Engineer: The target is a fungal scytalone dehydratase-like domain-containing protein: MASQQPTFQDVLGCQEALYEWAESYDTKDWDRLAKCIAPTLRIDYRSFLDKLWEAMAADEFIQMASSPHFLGNKRIKTQHFVGGAVRWTKTSDTDMVGYHQMRVAHQKYEDEELTRVAVKGHAHGMATVQYRKVDGTWKFAGIEPGIRWSEYDYDKIFQPDGTA

The starting minibinder is: SELEDLIEEVLDAIAEPDPDYDRIKRILKRIADRIADSKPDIFLLIKFLIRLLDRYDDNPTDETERDVEKELEAVEYFLGKYLEELERARQ

This is the structural model for those sequences.
């Protein structure tokens, strides 16, 4: 299938979906997340968790992201800083892929009052993001993170800590 | 069920006075394989513990041991709650 030239409107729509995804994660707004994702997603966490979900349902994706073992942990603050794509490819009228620089800052606090930092860790690299046009609107439809390096205690950010 | 049996087995292994971390890791991997598609949140919990156990294997210090002990308590709690959920759903 020959690739197509993305329009400016395609790029803007995909960028909006990506920002909505990042903002939803950073503000822990899971209703907002539901509005910017496709009904099924390709989640390629092989470099992170040794798992590829070829077609994860949107509600399962939200459950994973909002888990207290992940971003649902109120003691963890994040910033998902996403750069403009180094390259866009459009594989159909409804399918786009963006190749983005991304860095994610993390701070985990000692408790939910968010006054003392217990762990700090940041990840730097790339993300390959898939987008799908659903009912005329571009949605976030998949991600493959590519961490090139991390700093501080990144490996400790998502360790469970015994909270009920 | 086979999943319930695996969860009971790992909870028993965690509760031993001198837990066998290699055995715990092997059982956790089997649980993770069975639930990755249906319970990705529990999958995350398990994968983060396995990574911590690997870190302890690579660098056994008082700090890494305390990290493992803390996380085993968390995993024990959450898998126990999940086992209760599975038992209720079967009834």

How does it sit?

Analyst: Every structure and binding outcome here is a computer prediction, not a measurement. On binder helix 3, P40, F43 and L44 cover a largely hydrophobic target patch including L49, W53, M64 and F70. Helix 2 meets target K51, while helix 4 lies along the target's tail around P160. This design is our first reference, and only an improved mutant replaces a reference.

Engineer: What about D to A at binder position 41, with L to Q at position 44?

Analyst: D41 grazes target Q63, S67 and H69; L44 rests on target L49, M64 and F70. Predicted binding is improved, and both substitutions carry forward. In a shifted pose, A41 packs against target Q63 and M64, while Q44 retains L49 and M64. Shedding a poorly paired charge may help, though neither substitution is isolated.

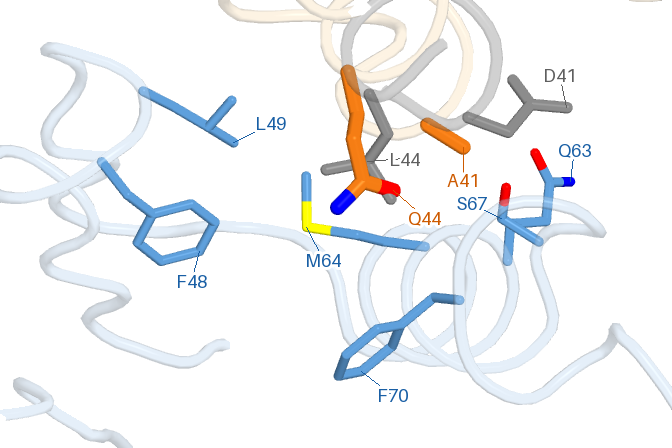
D to A at position 41 and L to Q at position 44 near target L49, Q63 and M64, with old side chains gray, new ones orange and target residues blue. These views use one predicted model apiece and draw its polar contacts as dashes; only those that persist from model to model count as bonds in the text.

Engineer: A to G at position 36, with K to S at position 47?

Analyst: A36 touches target K51 and hydrogen-bonds to W53; K47 leans on target L49. Predicted binding is essentially unchanged. Packing diminishes, but G36 keeps the backbone hydrogen bond, which may be what matters.

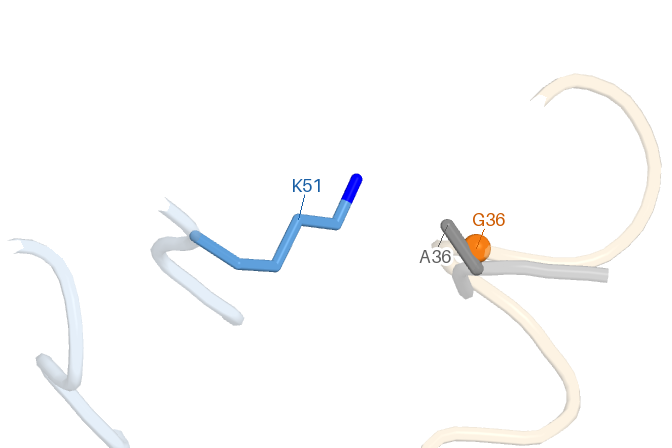
A to G at position 36, beside target K51.

Engineer: L to A at position 52, with F to E at position 78?

Analyst: L52 contacts target P160, and F78 target P68. The modelled interaction gets stronger, making this the reference. A52 has no stable partner, but E78 hydrogen-bonds to target H69, plausibly a better match for a polar ring. Binder D67 and K70 also engage the target's tail, so credit is uncertain.

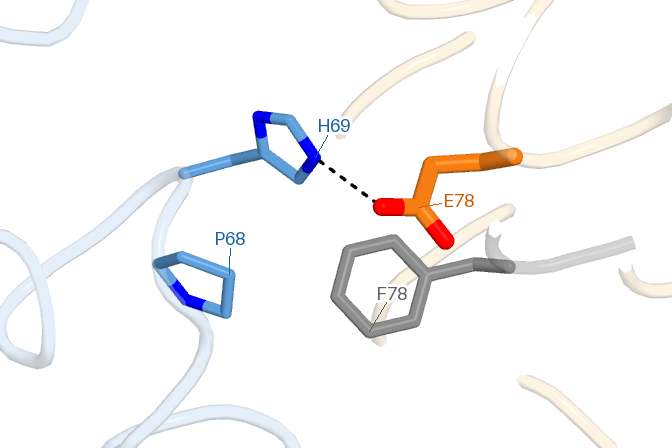
F to E at position 78, with target P68 and H69.

Engineer: R to E at position 51, with E to A at position 78?

Analyst: Binder R51 skims target F48 and L49, while E78 holds target H69. This pair is predicted to weaken binding. The pose moves, and the H69 bond and salt bridges to target K156 disappear. Alanine's inability to replace that bond may contribute.

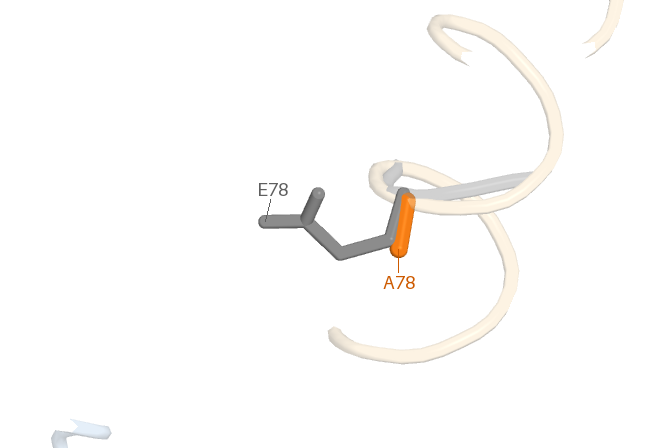
E to A at position 78, with the old binder overlaid on the new pose.

Engineer: P to E at position 40, with A to H at position 74?

Analyst: P40 nestles among target W53, M56, E60 and M64; A74 touches target P160. Predicted binding is greatly reduced. No reliable pose emerges, so charge repulsion from E60 and crowding at P160 are only guesses.

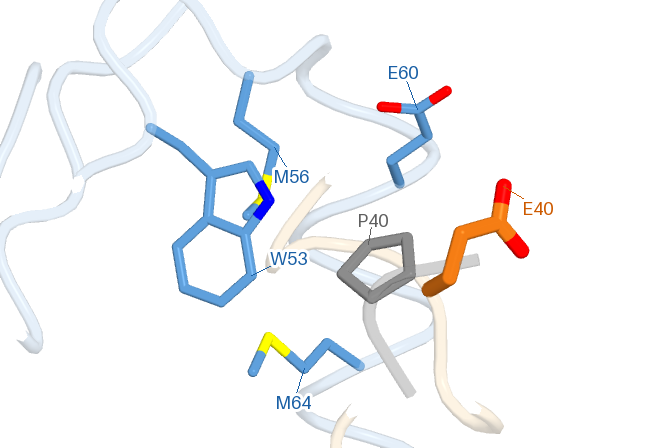
P to E at position 40, overlaid on the earlier pose with target W53, M56, E60 and M64.

Engineer: A to Q at position 41, with K to M at position 70?

Analyst: A41 now only brushes target Q63, M64 and S67; K70 hydrogen-bonds to target Q159. The modelled interaction gets weaker. Q41 bonds to target S67, but M70 loses the Q159 bond and binder D67 its salt bridge. These contacts don't settle the cause.

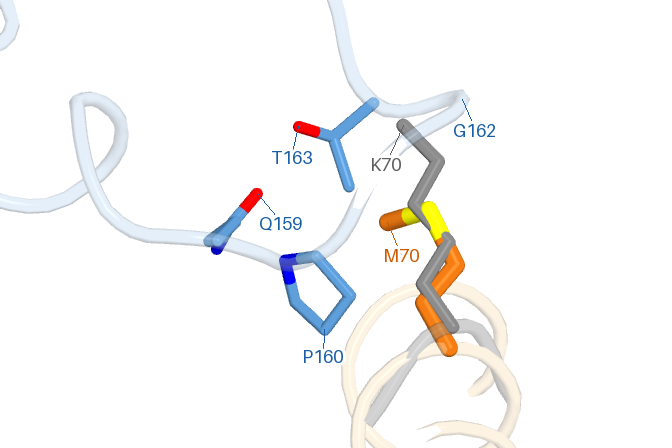
K to M at position 70, near target Q159, P160 and G162.

Engineer: D to T at position 67?

Analyst: D67 pairs with target K156 and hydrogen-bonds to Q159. Predicted binding holds steady. T67 packs against Q159 and binder K70 lets go of it, suggesting these polar links are dispensable.

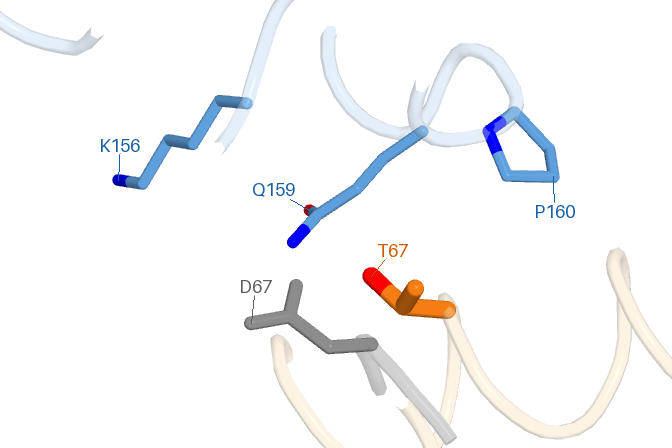
D to T at position 67, near target K156 and Q159.

Engineer: D to Y at position 37?

Analyst: D37, on helix 2, forms a salt bridge with target K51. The modelled interaction is about as strong. Y37 lies against target W53 while binder P40 loses that contact, perhaps an even trade.

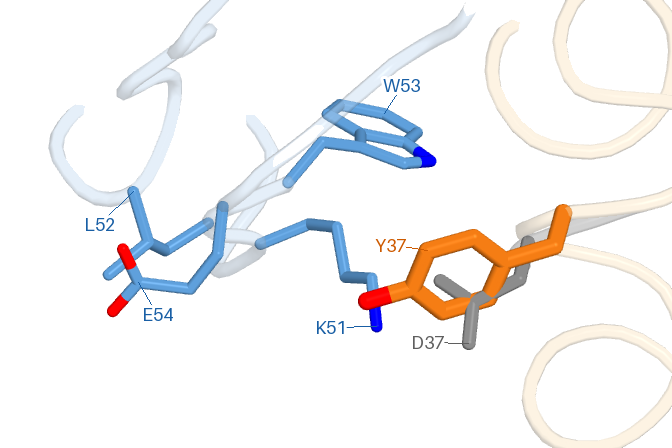
D to Y at position 37, beside target K51 and W53.

Engineer: R to M at position 51, with E to Q at position 73?

Analyst: R51 hardly reaches target F48 and L49; E73 rests on target T163. Predicted binding stays level. Both replacements make only glancing contact, so these positions seem peripheral in this reference.

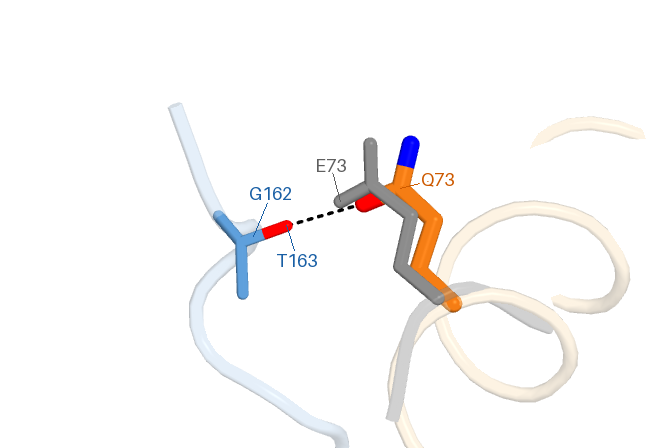
E to Q at position 73, with target G162 and T163.

Engineer: F to D at position 48, with E to K at position 63?

Analyst: Binder F48 grazes target L49 and F158, and E63 pairs with target K156. The modelled interaction gets much weaker. The pose shifts, leaving both new residues scarcely in contact. Aspartate probably suits the hydrophobic surroundings poorly, and lysine may repel K156; either could dominate.

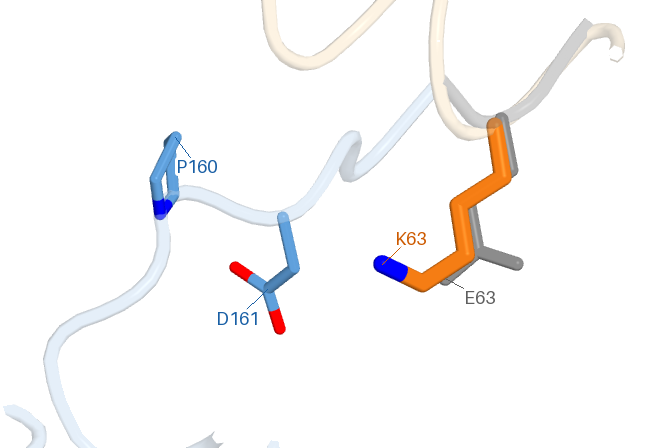
E to K at position 63 near target P160 and D161, with the old binder overlaid on the new pose.

Engineer: D to A at position 12, with E to D at position 73?

Analyst: D12, on helix 1, has no lasting target contact; E73 touches target T163. Predicted binding barely moves. A12 stays uninvolved and the shorter D73 just reaches T163, apparently a minor contact.

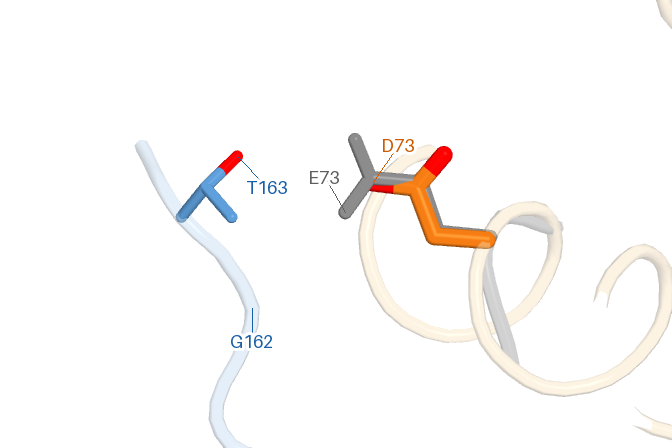
E to D at position 73, with target G162 and T163.

Engineer: K to H at position 47, with F to L at position 48?

Analyst: K47 lies on target L49; binder F48 brushes target L49 and F158. Predicted binding is reduced. H47 keeps its contact, but L48 has no steady partner and helix 4 loses links to the tail. The missing aromatic ring may be responsible, though it isn't isolated.

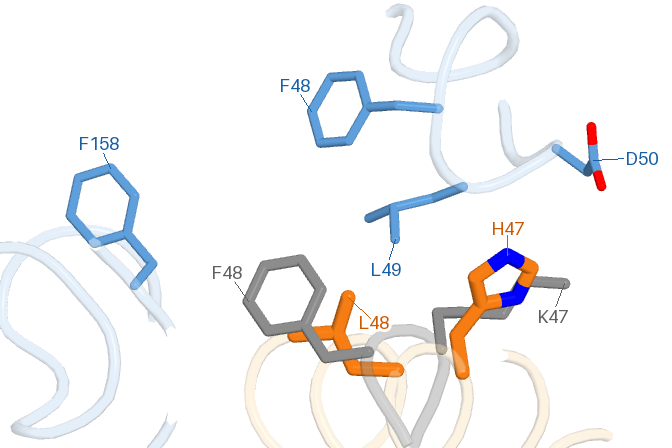
K to H at position 47 and F to L at position 48, near target F48, L49 and F158.

Engineer: A to W at position 41?

Analyst: A41 skims target Q63, M64 and S67. Predicted binding is about the same. W41 hydrogen-bonds to Q63 and packs against M64, so there is evidently room, but extra contact needn't bring a gain.

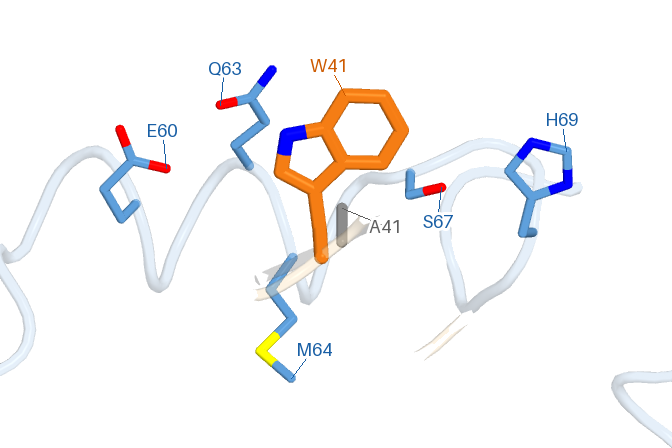
A to W at position 41, beside target Q63, M64 and S67.

Engineer: K to V at position 70?

Analyst: K70 bonds to target Q159 and touches G162. The modelled interaction hardly changes. V70 meets target P160, and new contacts from binder A41 and Q44 may offset lost salt bridges to target K156.

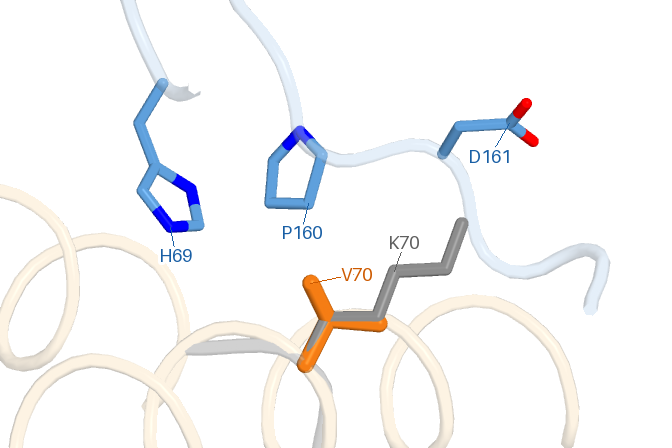
K to V at position 70 near target H69, P160 and D161, with the old binder overlaid on the new pose.

Engineer: E to I at position 73, with A to L at position 74?

Analyst: E73 contacts target T163, and A74 target P160. This mutant is predicted to weaken binding sharply, and has no trustworthy pose. Position 73 tolerates other substitutions, while both mutants enlarging position 74 fare badly, so crowding there is plausible but unproven.

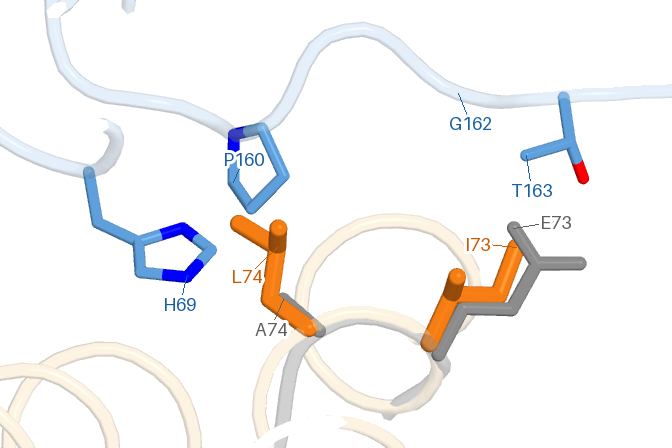
E to I at position 73 and A to L at position 74, overlaid on the earlier pose with target P160, G162 and T163.

Engineer: E to A at position 71?

Analyst: E71, on helix 4, presses against target P160. Predicted binding is greatly improved, and this becomes the reference. A71 keeps that contact, binder L45 joins it, and Q44 gains target F70 and a hydrogen bond to M64's backbone. Although some polar links go, a methyl group probably lets the nonpolar proline settle in better than a long, charged side chain does.

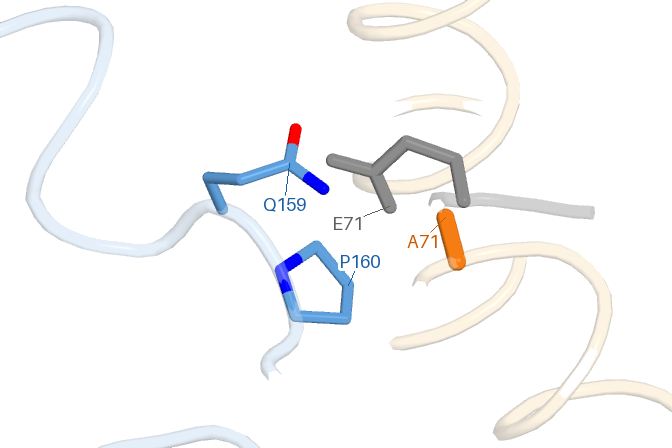
E to A at position 71, beside target Q159 and P160.

Engineer: F to T at position 48?

Analyst: Binder F48 now sits among target F48, F70, F158 and P160. The modelled interaction gets weaker. T48 retains only P160, likely being too small to span the aromatic cluster.

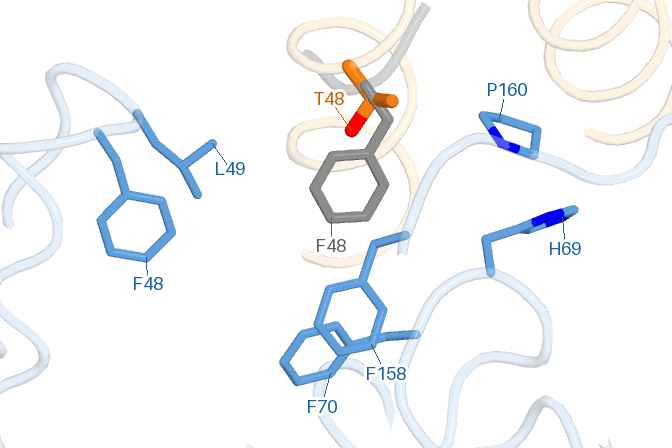
F to T at position 48, among target F48, F70, F158 and P160.

Engineer: A to M at position 36, with L to G at position 45?

Analyst: A36 meets target K51 and W53; L45 lies against target H69 and P160. Predicted binding falls steeply. M36 preserves its contacts, but G45 hardly reaches H69, and binder F48 loses target F70 and F158. Glycine is the likelier cause, since it removes packing and can loosen helices.

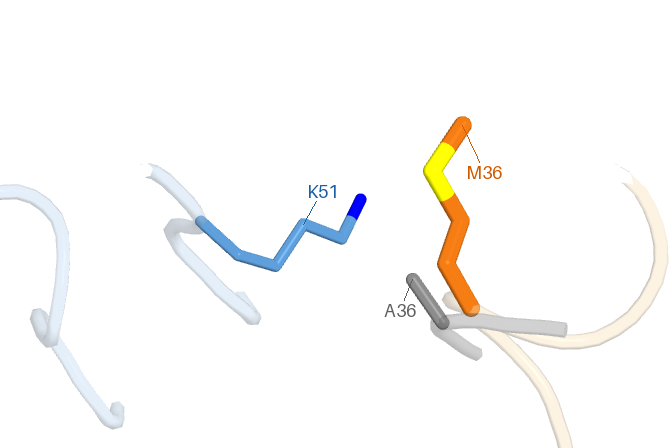
A to M at position 36, beside target K51.

Engineer: Which design comes out best?

Analyst: The reference carrying A41, Q44, A52, A71 and E78, predicted to bind far more strongly than the start: SELEDLIEEVLDAIAEPDPDYDRIKRILKRIADRIADSKPAIFQLIKFLIRALDRYDDNPTDETERDVEKALEAVEYELGKYLEELERARQ

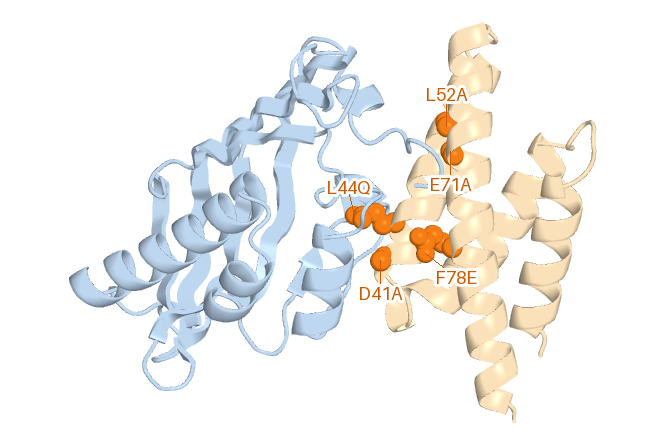
The final complex, with the target pale blue, the binder pale orange and side chains differing from the start as orange spheres.

Engineer: What does this target want from a binder?

Analyst: The predictions favor nonpolar packing around target P160. Single substitutions give the clearest evidence: a small alanine at binder position 71, and phenylalanine at 48 reaching the aromatic cluster. Paired substitutions more tentatively support binder L45, a small residue at 74, and P40 against target W53 and M56.

Around that core, the favored design hydrogen-bonds Q44 to target M64's backbone and E78 to target H69, and pairs E63 with target K156. Binder positions 37, 41, 67 and 70 each tolerate a lone replacement. The predictions argue against acids at 40, 48 or 71, glycine at 45, lysine at 63 and bulk at 74, though most of those warnings come from paired substitutions.